The binder covers a surface of the Branchiibius polyketide cyclase made of short helices and loops near the start of the chain, together with the chain's far end. Small nonpolar side chains lie there among charged ones.

The target sequence, which may be one domain of the protein, is: MRRQVAVRGDAPLEVAWHRYVDLDAWPDWSPQIRGVLCDQRTLAPGLRGTVQGLLGVGVPFEVLSVDTAARQWVWRASLLGSAVEMTHLLRTDGDQTVATLIAEGPAIVVLPYLPLATVALGRLTRA

The starting binder is a nanobody of 113 residues: DVQLVESGGGLVQPGGSLRLSCAASESISNIIMLAWYRQGPGEQRELVAVIFPGGNTYYADSVKGRFTISRDNAKNMVYLLMSNLRPEDTAVYYCNRGLWSPWGQGTQVTVSS

Computed backbone of the complex, before any changes:
């Protein structure tokens, strides 16, 4: 299953981008994330770690690509024993920033994730 | 975890200058970005300036050319140098790592003759 959501907000694009890049900031804008266990604290291709979710749930992940010029990055997470691939894009639209998420994986994982991602992207793009 | 304490506010005449300070409780050399926000009477909090780890900066259009954000990692300080102040700059100013971190008490800046 492949689904897409897009959220717009008033944050400058570079501010929203740095919220993705800084793994220590992920709990600040993503309410389902308590922290990130990772040897590096800055987003990079090949980076592996574990997202600490709610109720002590650990979600292993790998960053597949980071394209700073295109403001795009791709990662894969293992949720409910299944891999979900997530593509993030940022673009400007007038004075606003649009954050797009494309999620690909089993429907049982993707469909419940979309509302949570929408809330998180709303926070990511807030000035 | 990191506490940020704002200071340096006060009463200043239009056209005047003021430097705000933001003291961090821990080393800020590892902080990716730091921001100044302000909230005027009856207004929503707005982003004023950002300093990124590489030294790049962002300024809101309303303050561009008049305000300068800087950091001193040795002193764990972030500064906002405000020049050519206008009555519209009257607000409580806040320093924050990101919108969702706890907010401090802020520092009041009043621009009035």

Nanobody numbering is sequential along the chain. All structures and outcomes here are computed predictions, and real binding may differ.

At the start, the binder's Met33, Val50, Phe52 and Pro53 gather around the target helix bearing Glu14, Val15 and His18. Binder Leu47 and Tyr58 meet target Pro12, while binder Tyr37, Leu99 and Trp100 reach the target's C-terminal stretch. Each step mutates the parent, meaning the best design so far, and is compared with it.

Step 1, F52L in CDR2, is far inferior by the score. The parent's Phe52 rests against target Glu14, Val15 and His18, whereas the leucine variant has no reliable predicted placement. Leucine keeps the hydrophobic character, so the flat ring may be what matters.

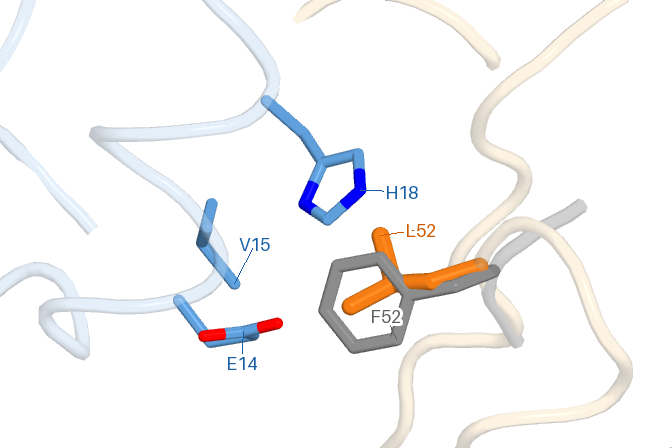
F52L beside target Glu14, Val15 and His18, with the old side chain gray, the new one orange and target residues blue. Throughout, dashed lines are the polar contacts of just the one model drawn; the text follows the consensus of the predictions, so the two can differ.

Step 2 makes M33F in CDR1, and the score rates it far inferior. Binder Met33 touches target Val15, and with phenylalanine the docking becomes uncertain. A rigid ring may not fit where a flexible chain does.

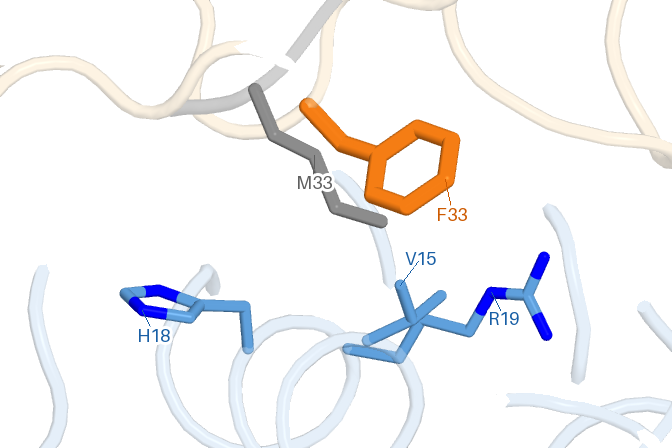
M33F with target Val15, His18 and Arg19.

In step 3, the CDR2 mutation V50W is also far inferior to the parent. Binder Val50 lies against target Val15 too. Tryptophan probably overfills this small hydrophobic contact, though no dependable pose is available to show a clash.

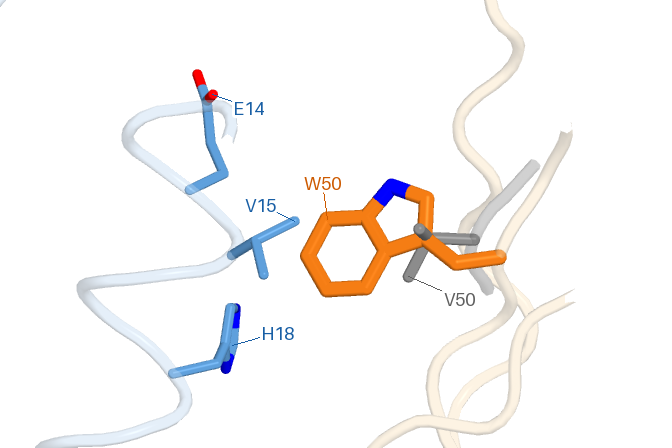
V50W near target Glu14, Val15 and His18.

Step 4, L99I in CDR3, is superior by the score and is carried forward. Isoleucine touches target Arg126 and Ala127 just as leucine does, but neighbouring binder Trp100 trades its contact with target Arg126 for one with Arg19. Branching closer to the backbone may adjust how the loop sits.

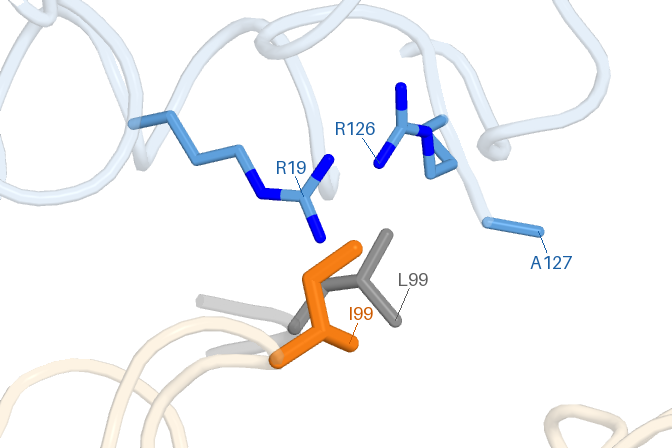
L99I with target Arg19, Arg126 and Ala127.

Step 5 combines I32A in CDR1 with F52Y and P53T in CDR2, and the result is far inferior. In the parent, all three positions touch target His18, and binder Ile32 also reaches target Asp22. The variant cannot be placed with confidence, and this step alone does not separate the mutations.

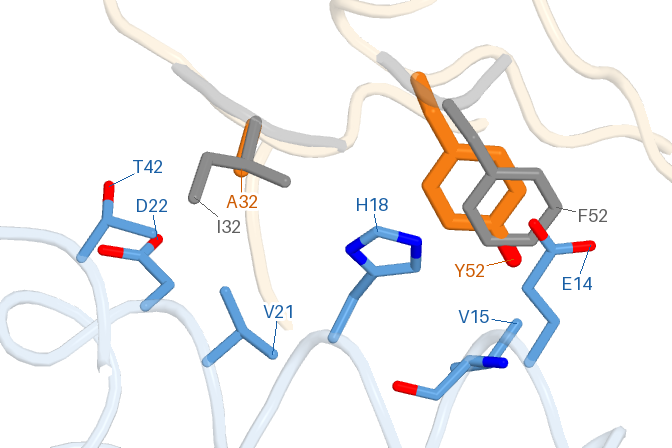
F52Y and I32A among target Glu14, Val15, His18 and Asp22.

With F52H, step 6 is far inferior by the score. Histidine retains a flat ring, yet the fit against target Glu14, Val15 and His18 is no longer reliably predicted. Its smaller, more polar ring may cover the valine poorly.

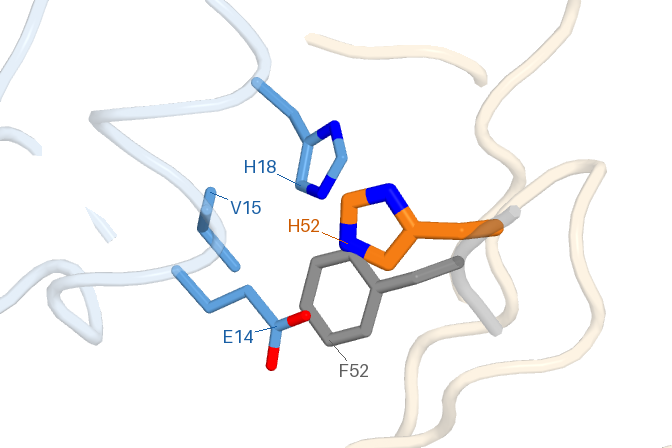
F52H beside target Glu14, Val15 and His18.

Step 7 introduces Y58A in CDR2 and proves far inferior. Binder Tyr58 leans on target Pro12, a common pairing of aromatic and proline rings. Alanine leaves only a methyl group, and the loss of that cover plausibly explains why no clear pose emerges.

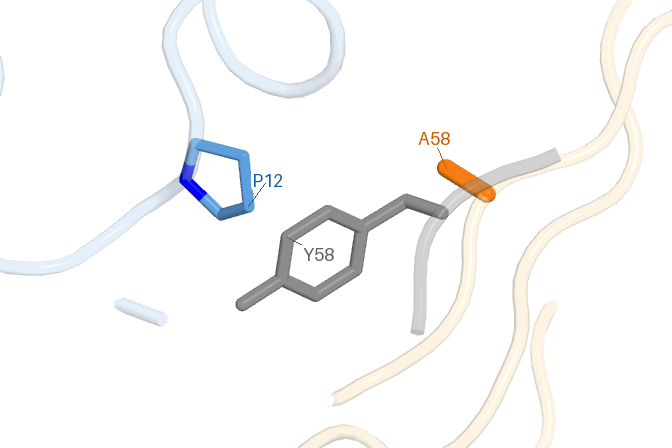
Y58A next to target Pro12.

M33L, F52L and W100Q together make step 8 far inferior to the parent. Binder Met33 and Phe52 share target Val15 and His18, while Trp100 in CDR3 spans target Arg19, Asp28, Trp29 and Arg123. The variant's placement is unresolved. F52L, already harmful alone, could account for this, so little is learned about the other two.

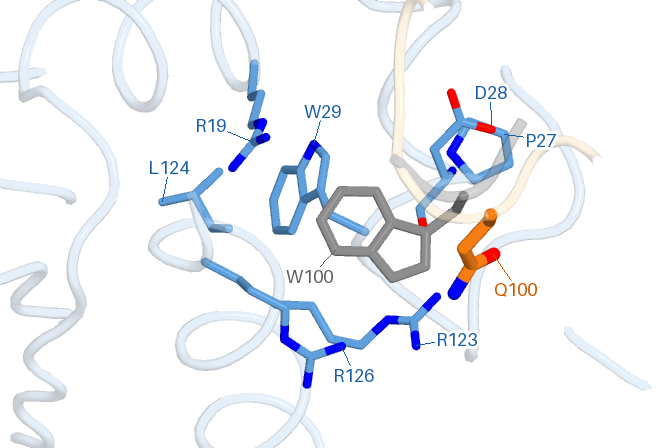
W100Q with target Arg19, Asp28, Trp29 and Arg123.

Step 9 is M33W, far inferior by the score. The parent's methionine fits against target Val15 and His18, and no trustworthy arrangement is found for tryptophan. As with phenylalanine, excess bulk is a likely cause.

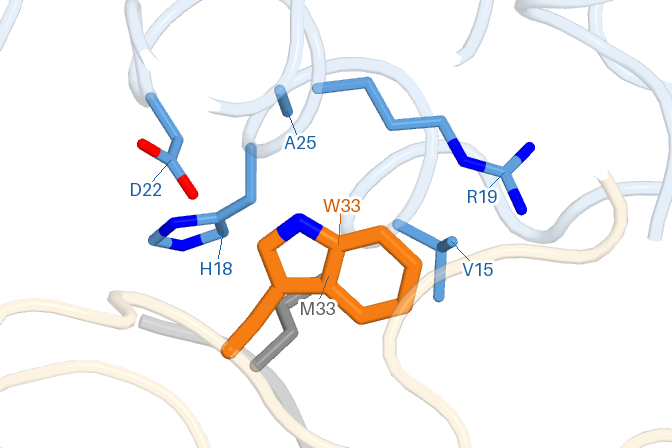
M33W near target Val15, His18, Arg19, Asp22 and Ala25.

Step 10 tries M33S, which is likewise far inferior. The docking is again uncertain, and small, polar serine probably cannot span target Val15 and His18. Taken with the aromatic variants, this suggests a need for nonpolar reach without much width.

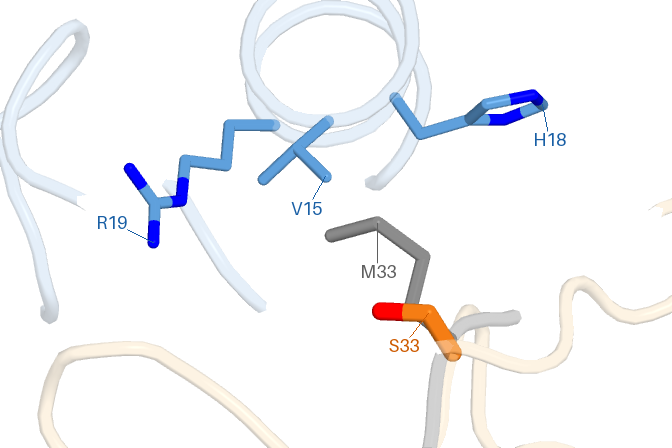
M33S with target Val15, His18 and Arg19.

Step 11 brings P53S, Y58V and I99D, a far inferior combination by the score. In the parent these positions touch target His18, Pro12 and the Arg126 and Ala127 pair, respectively. The variant has no settled pose. Losing the tyrosine ring or bringing a carboxylate near target Asp28 could each contribute.

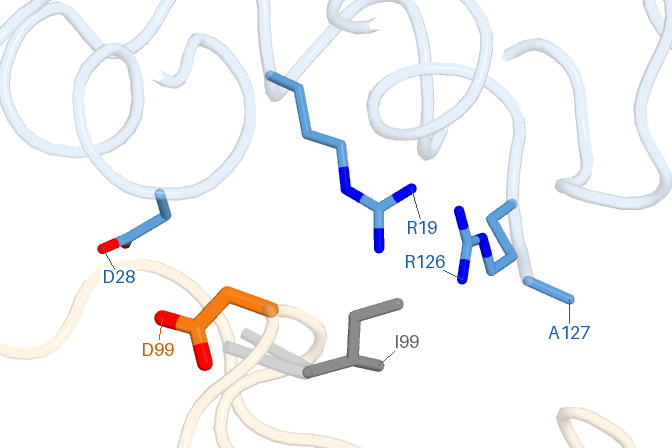
I99D among target Arg19, Asp28, Arg126 and Ala127.

F52Y on its own, in step 12, is far inferior. Only a hydroxyl is added to the ring lying on target Glu14, Val15 and His18, yet the complex is no longer confidently modelled. The site may lack room or a hydrogen-bond partner for it. This mutation could suffice to explain step 5.

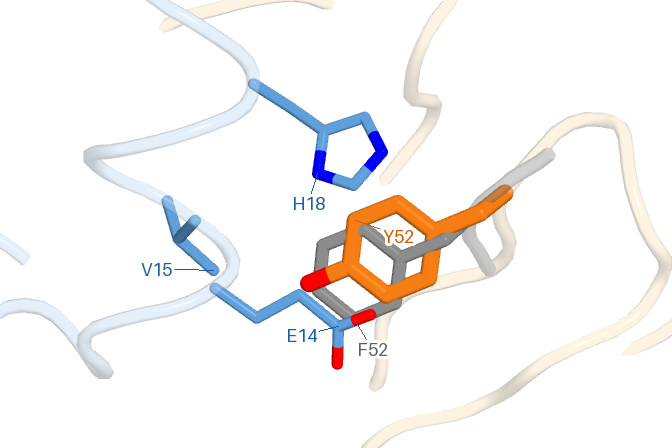
F52Y beside target Glu14, Val15 and His18.

Step 13 joins F52W and P53Y with R97I in CDR3, and by the score it is far inferior. Two larger rings replace residues touching target His18, while binder Arg97 has no consistent target contact in the parent. Crowding at the helix is plausible, but without a reliable pose the cause stays open.

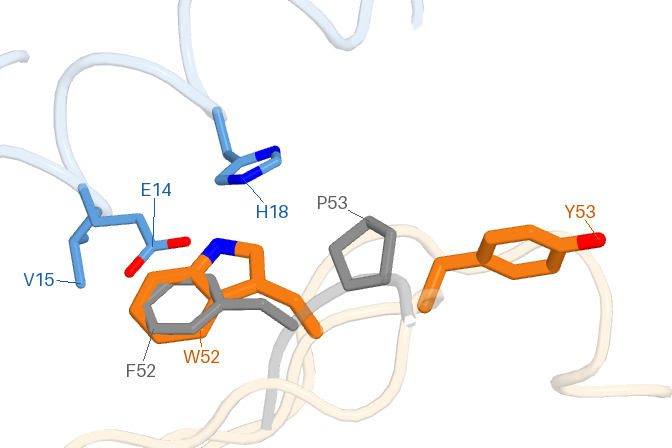
F52W and P53Y with target Glu14, Val15 and His18.

Step 14, W100R, is superior by the score and joins L99I in the parent. The tryptophan's contacts with target Arg19, Asp28, Trp29 and Arg123 give way to an arginine that lies along target Arg126 and Ala127 and hydrogen-bonds to the latter's backbone. Binder Tyr37 gains a hydrogen bond to target Arg19, and binder Ile31 and Leu47 reach target Thr42 and Ala127, respectively. Meanwhile, binder Ile32 leaves target His18 and Asp22, and binder Ile99 leaves target Arg126. The new hydrogen bonds may outweigh both these losses and the nearby like charge of target Arg126.

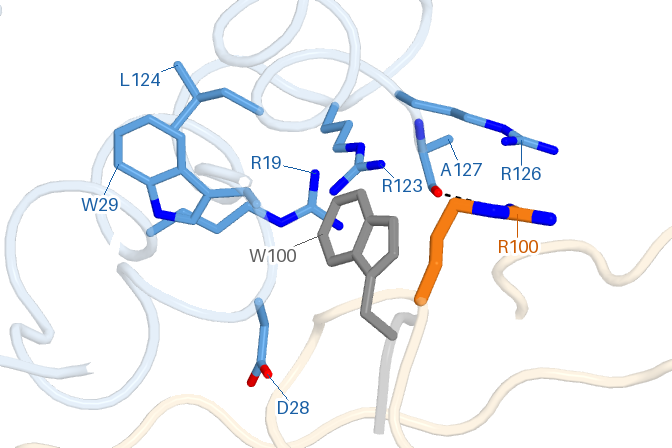
W100R among target Arg19, Asp28, Trp29, Arg123, Arg126 and Ala127.

In step 15, F52Y, I99H and S101Y give a far inferior design. In this parent's CDR3, Ile99 sits against target Ala25 and Asp28, and binder Ser101 just grazes that aspartate. The variant finds no convincing placement. Because F52Y is damaging alone, the two CDR3 mutations cannot be judged.

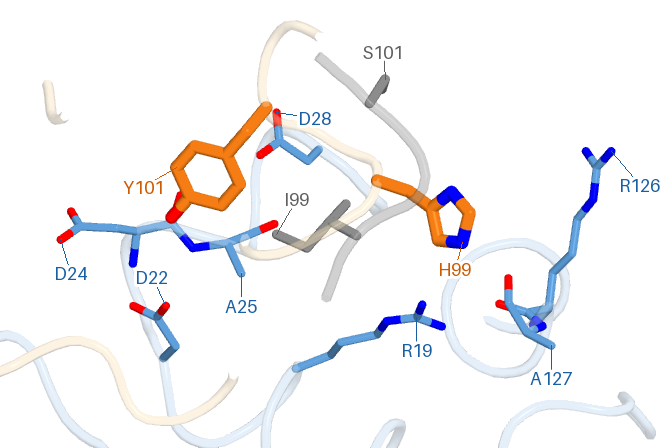
I99H and S101Y near target Arg19, Ala25, Asp28 and Ala127.

The score puts F52A, step 16, far inferior to the parent. Alanine removes the ring covering target Glu14, Val15 and His18, and the pose becomes indeterminate. The series at this position suggests that phenylalanine's size, shape and nonpolar edge all matter.

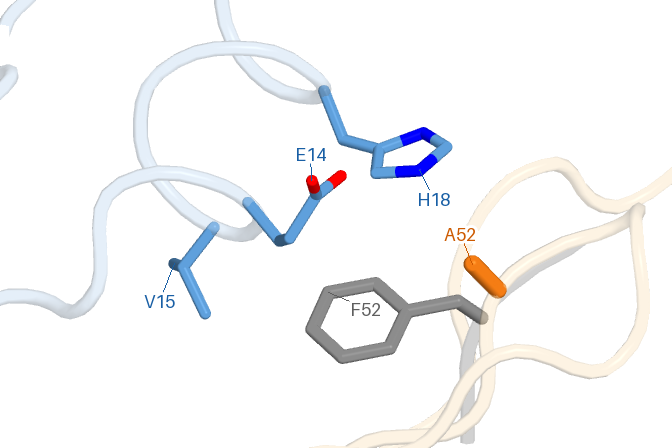
F52A beside target Glu14, Val15 and His18.

Step 17 combines I32P, P53R and I99A and is superior by the score, so all three are kept. The binder shifts on the target. Where Ile32 has no steady contact, binder Pro32 nestles against target Asp22, Asp24 and Ala25, and its backbone hydrogen-bonds to target His18. Binder Arg53 exchanges the old proline's contact with that histidine for salt bridges to target Asp22 and Asp24. Binder Ala99 gives up target Ala25 and Asp28 and only brushes Ala127.

Elsewhere, binder Arg97 gains a salt bridge to target Asp28, and binder Tyr58 reaches target Glu14. The contacts that binder Ile31, Tyr37 and Leu47 acquire in step 14 disappear. Better charge pairing with the acidic patch is a reasonable explanation, but no mutation is isolated, so the gain belongs to the set.

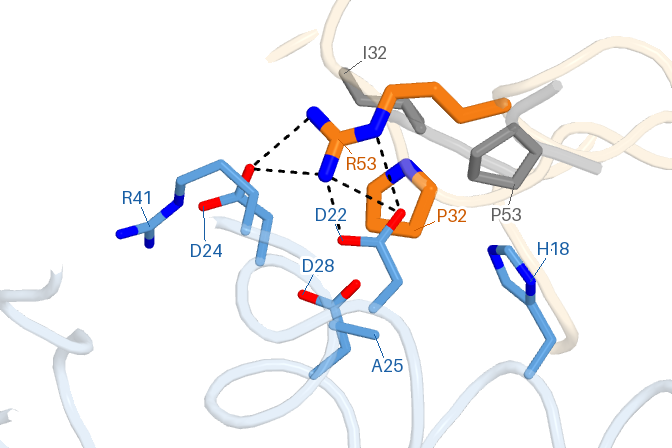
I32P and P53R with target His18, Asp22, Asp24, Ala25, Asp28 and Arg41.

The best design overall carries I32P, P53R, L99A and W100R relative to the start. It is far superior to the start by the score, and its interface is predicted with confidence.

Its sequence is: DVQLVESGGGLVQPGGSLRLSCAASESISNIPMLAWYRQGPGEQRELVAVIFRGGNTYYADSVKGRFTISRDNAKNMVYLLMSNLRPEDTAVYYCNRGARSPWGQGTQVTVSS

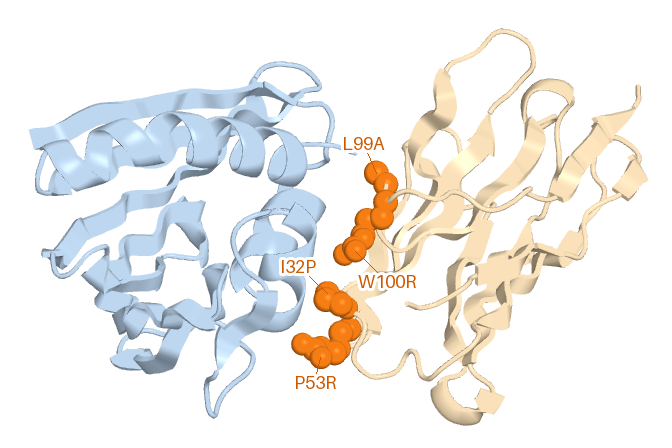
The whole final complex, with the target pale blue, the binder pale orange and side chains that differ from the start as orange spheres.

The predictions favor a closely fitted nonpolar center over target Val15 and His18, supplied by phenylalanine at binder position 52 and slender, flexible methionine at 33. They also favor an aromatic ring at binder position 58, which covers target Pro12 alongside binder Leu47.

Around that center, they favor positive charge facing the target's aspartates: binder Arg53 toward Asp22 and Asp24, and binder Arg97 and Arg100 toward Asp28. Hydrogen bonds complete the modelled interface, from the backbones of binder Pro32 and Gly98 to target His18 and Arg19, respectively, and from binder Tyr37 to the backbone of target Ala127. Binder Pro32, Arg53 and the small Ala99 are supported only as a group and are best kept together.

The changes to avoid, on these predictions, are replacing binder Phe52 even with tyrosine, putting a bulky ring or a small polar residue at 33, enlarging 50 to tryptophan, and stripping the ring from 58.